# Mutations in a minibinder against the molybdopterin synthase sulfur carrier subunit

The starting design is an 83-residue helical minibinder set against a eukaryotic molybdopterin synthase sulfur carrier subunit. All structures and binding outcomes here are computed rather than measured.

Target sequence: MGDAADSGAAAGGGPARGGKRTVTVKVLYFARSREVSGRALETWRLEEGATTKDLEEKLVHKYEGLKELTGVCAWAVNEEYVDDSQVLADGDEVAIIPPISGG

Starting binder sequence: PSPEYRAIAAKIEEVFAKLESYIAQGKFDGLPPAESAENVREILQDARDYIENSNLSDEELGEVLEALTFLLRLAEKEIAKAQ

Folding the sequences together gives this model.
Amino acid sequence: MGDAADSGAAAGGGPARGGKRTVTVKVLYFARSREVSGRALETWRLEEGATTKDLEEKLVHKYEGLKELTGVCAWAVNEEYVDDSQVLADGDEVAIIPPISGG
Amino acid sequence: PSPEYRAIAAKIEEVFAKLESYIAQGKFDGLPPAESAENVREILQDARDYIENSNLSDEELGEVLEALTFLLRLAEKEIAKAQ
């Protein structure tokens, strides 16, 4: 398999001209979400200002089986629980946390 | 989804559910911070050992262990914030 890691170039410090930028987040899949996606971790590019809800829509589009999970699971970003309106930043780690009672 | 993946997913869910239950029951309340952290690590260490002895590929193993680390830190922060 390839490698073709197109890891972005080192980001500059200041805001770029134009202002149309993407952010890169890491999505952690475990339990059912890992089974559905087939991966434990995946990097996603989103438009600047994207929220957990925006990410959810992309995840469900790529992995249809996640739709049943996102309606009952909690979101965590950077190891803290958040709601579906959390604005995501570059380098954020995002996870879908299954409910304890299952179900 | 392999049988080994399913066993690992079930173990992770079991351990995390136990940890969340302990937090909800207040079992960490009143403990010194270092003792709480040690108890959380002990609960998750069994899962780490289980996963490390599995037949997952090296890449999958590393990714799953990173996810467990995320869960450990999530629980520790929830314990610190449970006021």

Binder helix 3 lies across the target's strands and the loop from N78 to Y81. On helix 1, binder E13 touches target A31, F16 touches target I97, and E20 hydrogen bonds to target Y81. Each candidate is made from, and compared with, the parent, meaning the best design up to that point. Mutations are always in the binder.

## E66->S and L71->R

On helix 3, E66 sits near the similarly charged target E93, and L71 rests against target F30. If we introduce E66->S and L71->R, the prediction is much looser binding. No reliable binding arrangement emerges, and the parent stays. A charged arginine may suit the phenylalanine surface poorly, but the two effects cannot be separated.

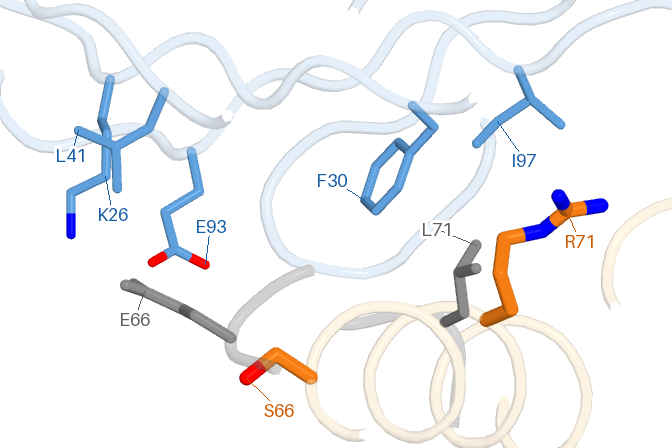
E66->S and L71->R near target K26, F30, L41, E93 and I97, with old side chains gray, new ones orange and target residues blue. Each close-up shows one of several predicted models, with close polar atoms joined by dashes; the text goes by what most predictions agree on, which may be fewer bonds.

## L74->W

L74, on helix 3, contacts target A76, E79, E80, Y81 and I97. The L74->W candidate is expected to bind less tightly than the parent. Its placement is uncertain, perhaps because tryptophan is too bulky for this site, and the mutation is dropped.

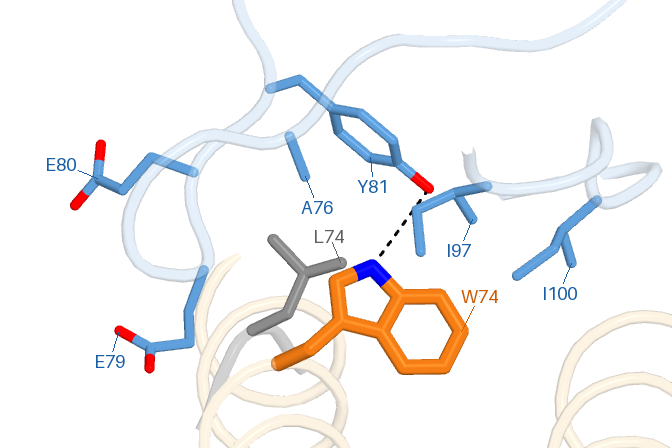
L74->W with target A76, E79, E80, Y81, I97 and I100.

## F70->M and K77->D

On helix 3, F70 contacts target L28, A76, N78, E79, E93 and A95, while K77 touches target E79 and hydrogen bonds to the target N78 backbone. Together, F70->M and K77->D greatly weaken predicted binding. The candidate has no dependable pose and is discarded. Losing the ring and placing an acid beside target E79 could each contribute.

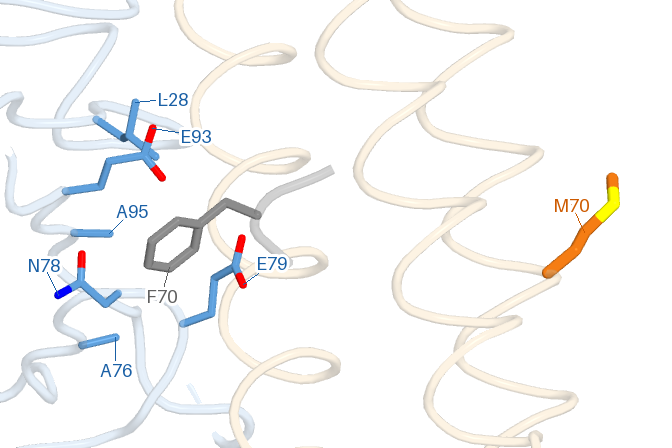
F70->M, laid onto the parent's pose, with target L28, A76, N78, E79, E93 and A95.

## E66->Q

E66 holds a negative charge close to target E93. With E66->Q, we expect much tighter binding, and this candidate becomes the parent.

Q66 contacts target L28, and binder Y5, A9 and I12 now reach target F30. Contacts lapse between binder E13 and target A31, binder E63 and target L41, and binder F70 and target N78. Glutamine keeps glutamate's length without its charge, which probably relieves repulsion in this pose.

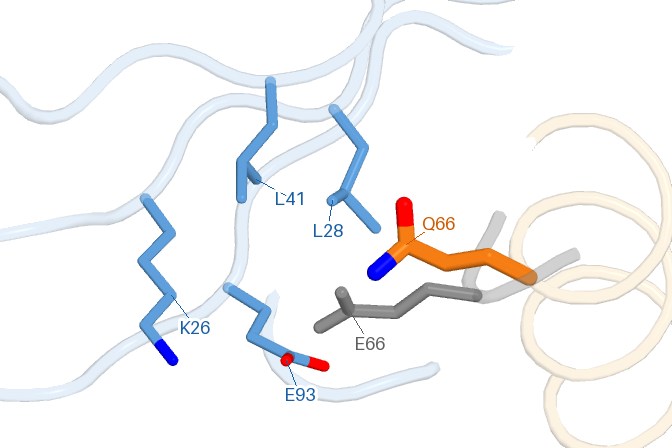
E66->Q with target K26, L28, L41 and E93.

## I12->A and A17->G

On helix 1, I12 touches target F30 and A17 touches target I100. The candidate with I12->A and A17->G should bind far more tightly than the parent, according to the prediction. Both mutations are carried forward with Q66.

Neither new residue keeps a stable target contact, and the binder shifts. Binder P1 leaves target E35, and binder Y5 leaves target F30 and A31. In a binder loop, A34 now meets target I97 and E35 hydrogen bonds to target Y81. Helix 2 faces the target in this pose. Trimming helix 1 may favor the new arrangement, though neither mutation can be credited alone.

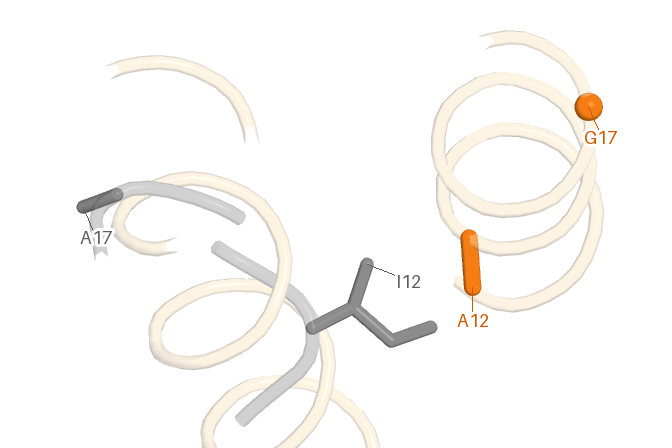
I12->A and A17->G, with the earlier binder laid onto the candidate's pose and no target residue near enough to draw.

## E63->D and F70->Y

E63, on helix 3, touches target L41, and F70 now sits among target L28, A76, V77, N78, E79, E93 and A95. E63->D with F70->Y leaves predicted binding about unchanged, so the parent stays.

D63 still touches target L41. Y70 keeps most of the ring's contacts and adds hydrogen bonds to the backbone of target A76, N78, E79 and E93, while binder L74 loses target E80. The cost of burying a hydroxyl may offset the new bonds.

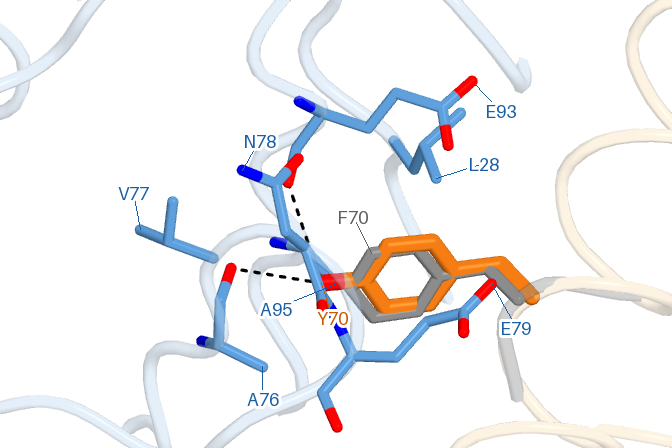
F70->Y with target L28, A76, V77, N78, E79, E93 and A95.

## F70->Y and R73->Y

F70 occupies the site around target A76 and A95, and R73, a turn further along, leans on target E79. If we introduce F70->Y and R73->Y, modelled binding is much looser. No trustworthy complex results, and the pair is dropped. Since Y70 is tolerated alongside D63, suspicion falls on Y73, which replaces a positive charge beside an acid with a rigid ring.

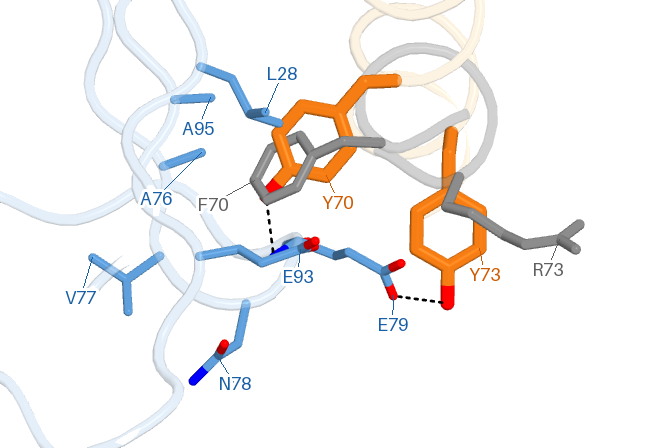
F70->Y and R73->Y with target L28, A76, V77, N78, E79, E93 and A95.

## E35->M

Binder E35, in a loop, lies against target Y81 and hydrogen bonds to it. The E35->M candidate is predicted to bind about as well as the parent, which is retained. M35 only grazes target Y81, and binder E42 loses target I100. The hydrogen bond appears dispensable.

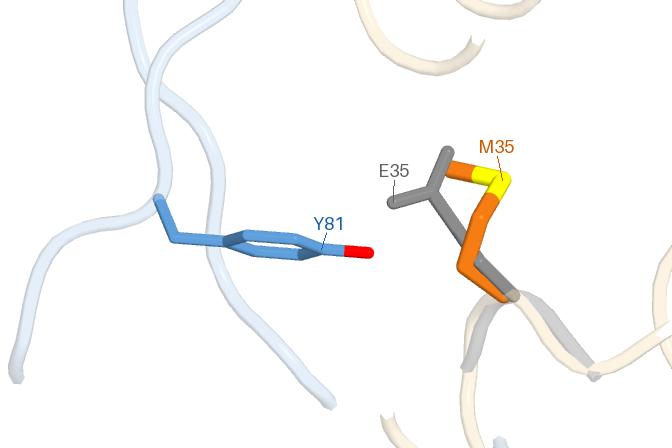
E35->M with target Y81.

## F70->D

The F70 ring spans nonpolar target L28, A76 and A95 and lies near acidic target E79 and E93. F70->D sharply weakens predicted binding and is not kept.

D70 touches only target N78 and E79, with its charge close to both glutamates. The binder moves: its A34 and E35 lose their partners, while its L31, P32 and P33 meet target S101, G102 and P99, respectively. Lost nonpolar packing and added repulsion are the likely causes.

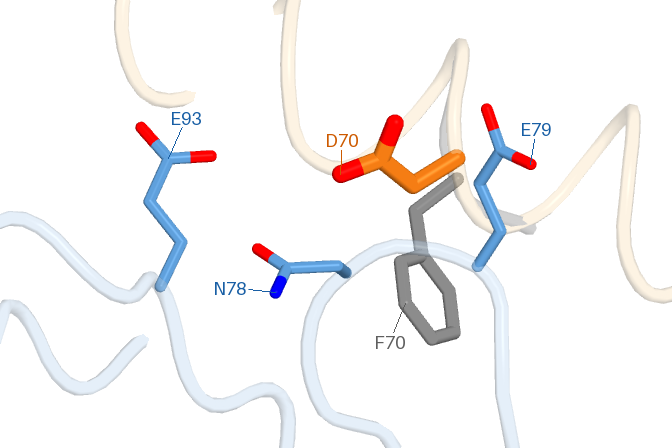
F70->D with target N78, E79 and E93, the earlier binder laid onto the candidate's pose.

## E42->W and A67->E

E42, on helix 2, touches target I100, and A67, on helix 3, sits against target L28 and F30. With E42->W and A67->E, we expect much looser binding, and the parent stays.

W42 adds target A31, P98 and P99, while E67 adds target A40 and a salt bridge to target R34. Binder A34 gains target Y81, but binder D46 loses packing with target R34, and Q66 loses its hydrogen bond to target E93. The new side chains may crowd the interface, or E67 may bury its charge unfavorably.

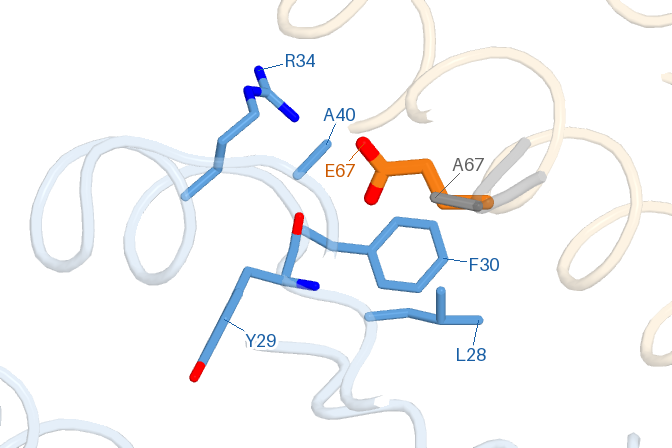
A67->E with target L28, Y29, F30, R34 and A40.

## E38->Q and D46->E

On helix 2, E38 touches target I100, while D46 contacts target A31 and forms a salt bridge with target R34, near acidic target E35. The candidate with E38->Q and D46->E is expected to match the parent in binding and does not replace it. Q38 has no lasting target contact. E46 keeps the salt bridge and now touches target E35, so either acid seems to serve.

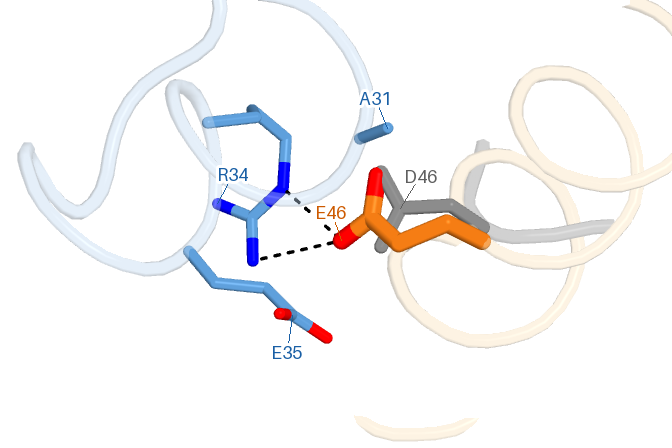
D46->E with target A31, R34 and E35.

## D46->W and F70->R

D46 pairs with target R34, and F70 covers target L28, A76 and A95. D46->W with F70->R greatly weakens predicted binding. The candidate finds no convincing pose and is dropped. Tryptophan cannot form the salt bridge, and arginine brings charge into a partly nonpolar site, so either could be responsible.

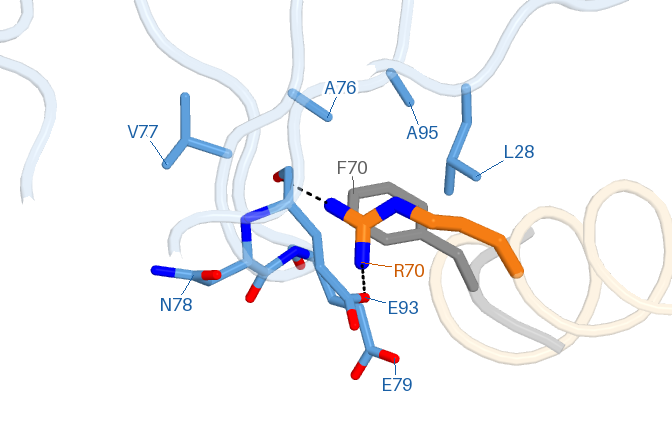
F70->R with target L28, A76, V77, N78, E79, E93 and A95.

## Q66->D

Q66 now touches target L41 and hydrogen bonds to target E93. If we introduce Q66->D, predicted binding holds steady, and the parent stays. D66 keeps only the contact with target L41. An acid is thus tolerated here, perhaps because aspartate is shorter than the original glutamate or because the pose has since changed.

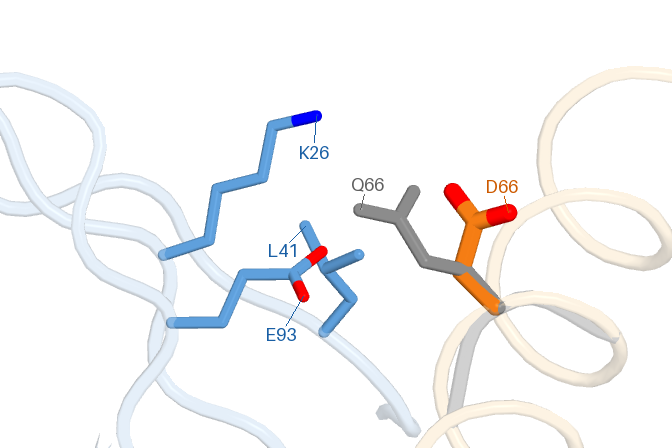
Q66->D with target K26, L41 and E93.

## R73->K

R73 rests against target E79. The R73->K candidate is predicted to bind about as well as the parent, which is kept. K73 makes the same contact, consistent with a site that accepts a flexible, positive side chain.

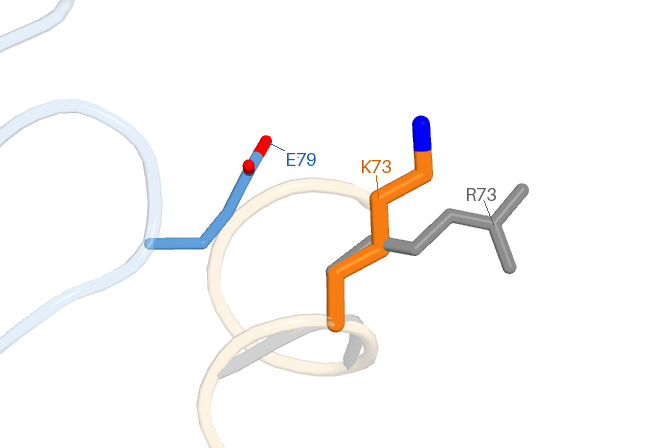
R73->K with target E79.

## Q66->A

Q66 lies between target L41 and its hydrogen-bond partner, target E93. Q66->A leaves predicted binding essentially unchanged and is not adopted. A66 only brushes target L28 and L41. The hydrogen bond therefore seems to contribute little, and glutamine's earlier benefit more likely came from removing glutamate.

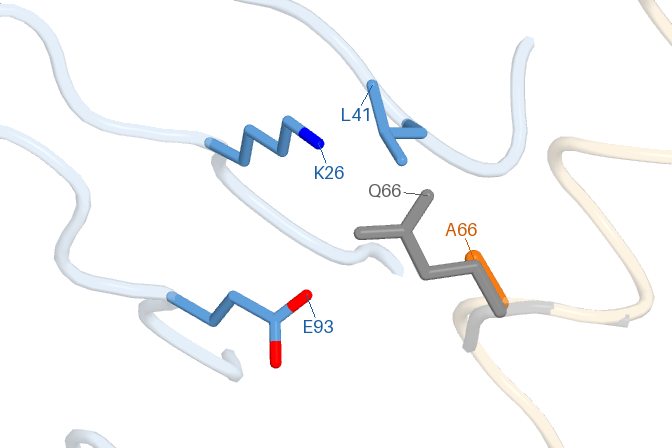
Q66->A with target K26, L41 and E93.

## N39->F and K77->L

N39, on helix 2, contacts target P99 and I100 and hydrogen bonds to the backbone of target P98 and I100. K77 now forms a salt bridge with target E79. With N39->F and K77->L, we expect much looser binding, and the parent stays.

F39 holds no consistent target contact, and L77 touches target E79 without pairing charges. Binder A34 and E42 also lose target I97 and I100, respectively. Removing polar anchors on two helices probably explains the decline, though their shares are unknown.

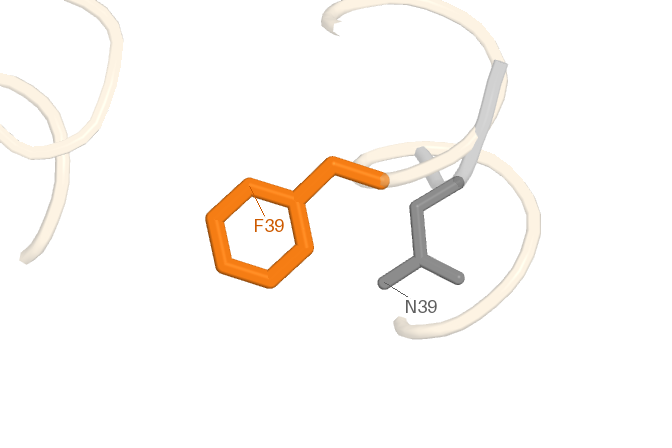
N39->F, with the earlier binder laid onto the candidate's pose and no target residue near enough to draw.

## L74->M

L74 now contacts target A76, E79, E80 and Y81. The L74->M candidate is expected to bind about as well as the parent, so leucine remains. M74 keeps these contacts except target E80. Flexible methionine seems to fit where tryptophan, tried in the earlier pose, does not.

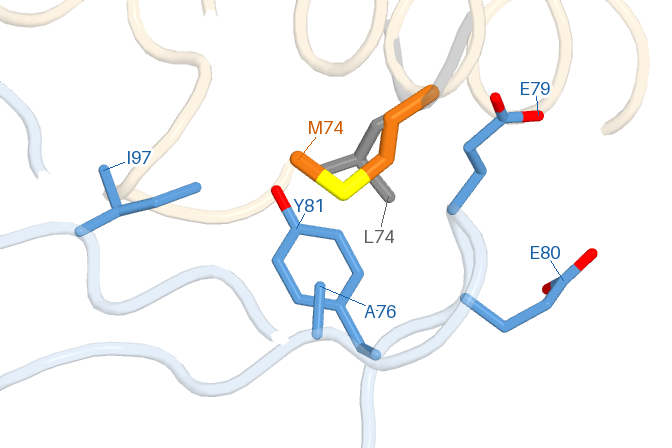
L74->M with target A76, E79, E80, Y81 and I97.

## The final design and what the target favors

The best design carries I12->A, A17->G and E66->Q. It is predicted to bind far more tightly than the start, through a confidently modelled interface.

Final binder sequence: PSPEYRAIAAKAEEVFGKLESYIAQGKFDGLPPAESAENVREILQDARDYIENSNLSDEELGEVLQALTFLLRLAEKEIAKAQ

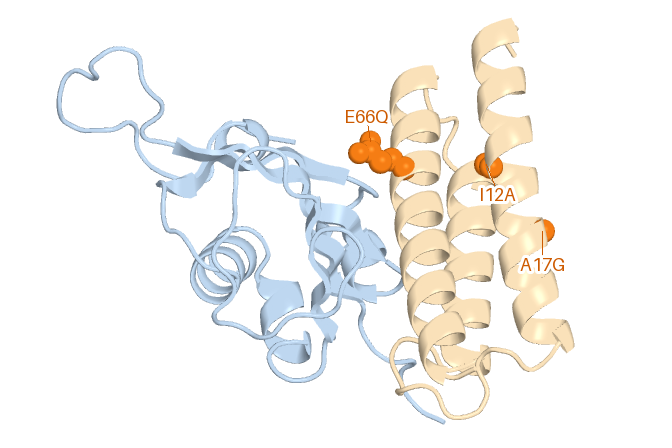
The final complex, with the target pale blue, the binder pale orange and side chains that differ from the start as orange spheres.

The predictions favor a binder that presents helices 2 and 3 and the loop before helix 2, with small residues at positions 12 and 17, tested only as a pair. Its center is an aromatic ring at position 70, phenylalanine or apparently tyrosine, over target L28, A76 and A95. Leucine or methionine suits binder position 74, and nonpolar binder I43, A67 and L71 cover target F30.

Around this core, the favored design places positive side chains at positions 73 and 77 beside target E79, an acid at 46 for target R34, and asparagine at 39 for the backbone of target P98 and I100. The evidence for these comes largely from paired mutations. Binder position 35 tolerates methionine, and position 66 accepts glutamine, alanine or aspartate in the final pose.

The clearest things to avoid are aspartate at binder position 70 and, judging from the starting pose, glutamate at 66 and tryptophan at 74. Paired mutations also caution against charge at 67 or 71 and against trading polar anchors for hydrophobic groups. Extra contacts alone do not ensure tighter predicted binding.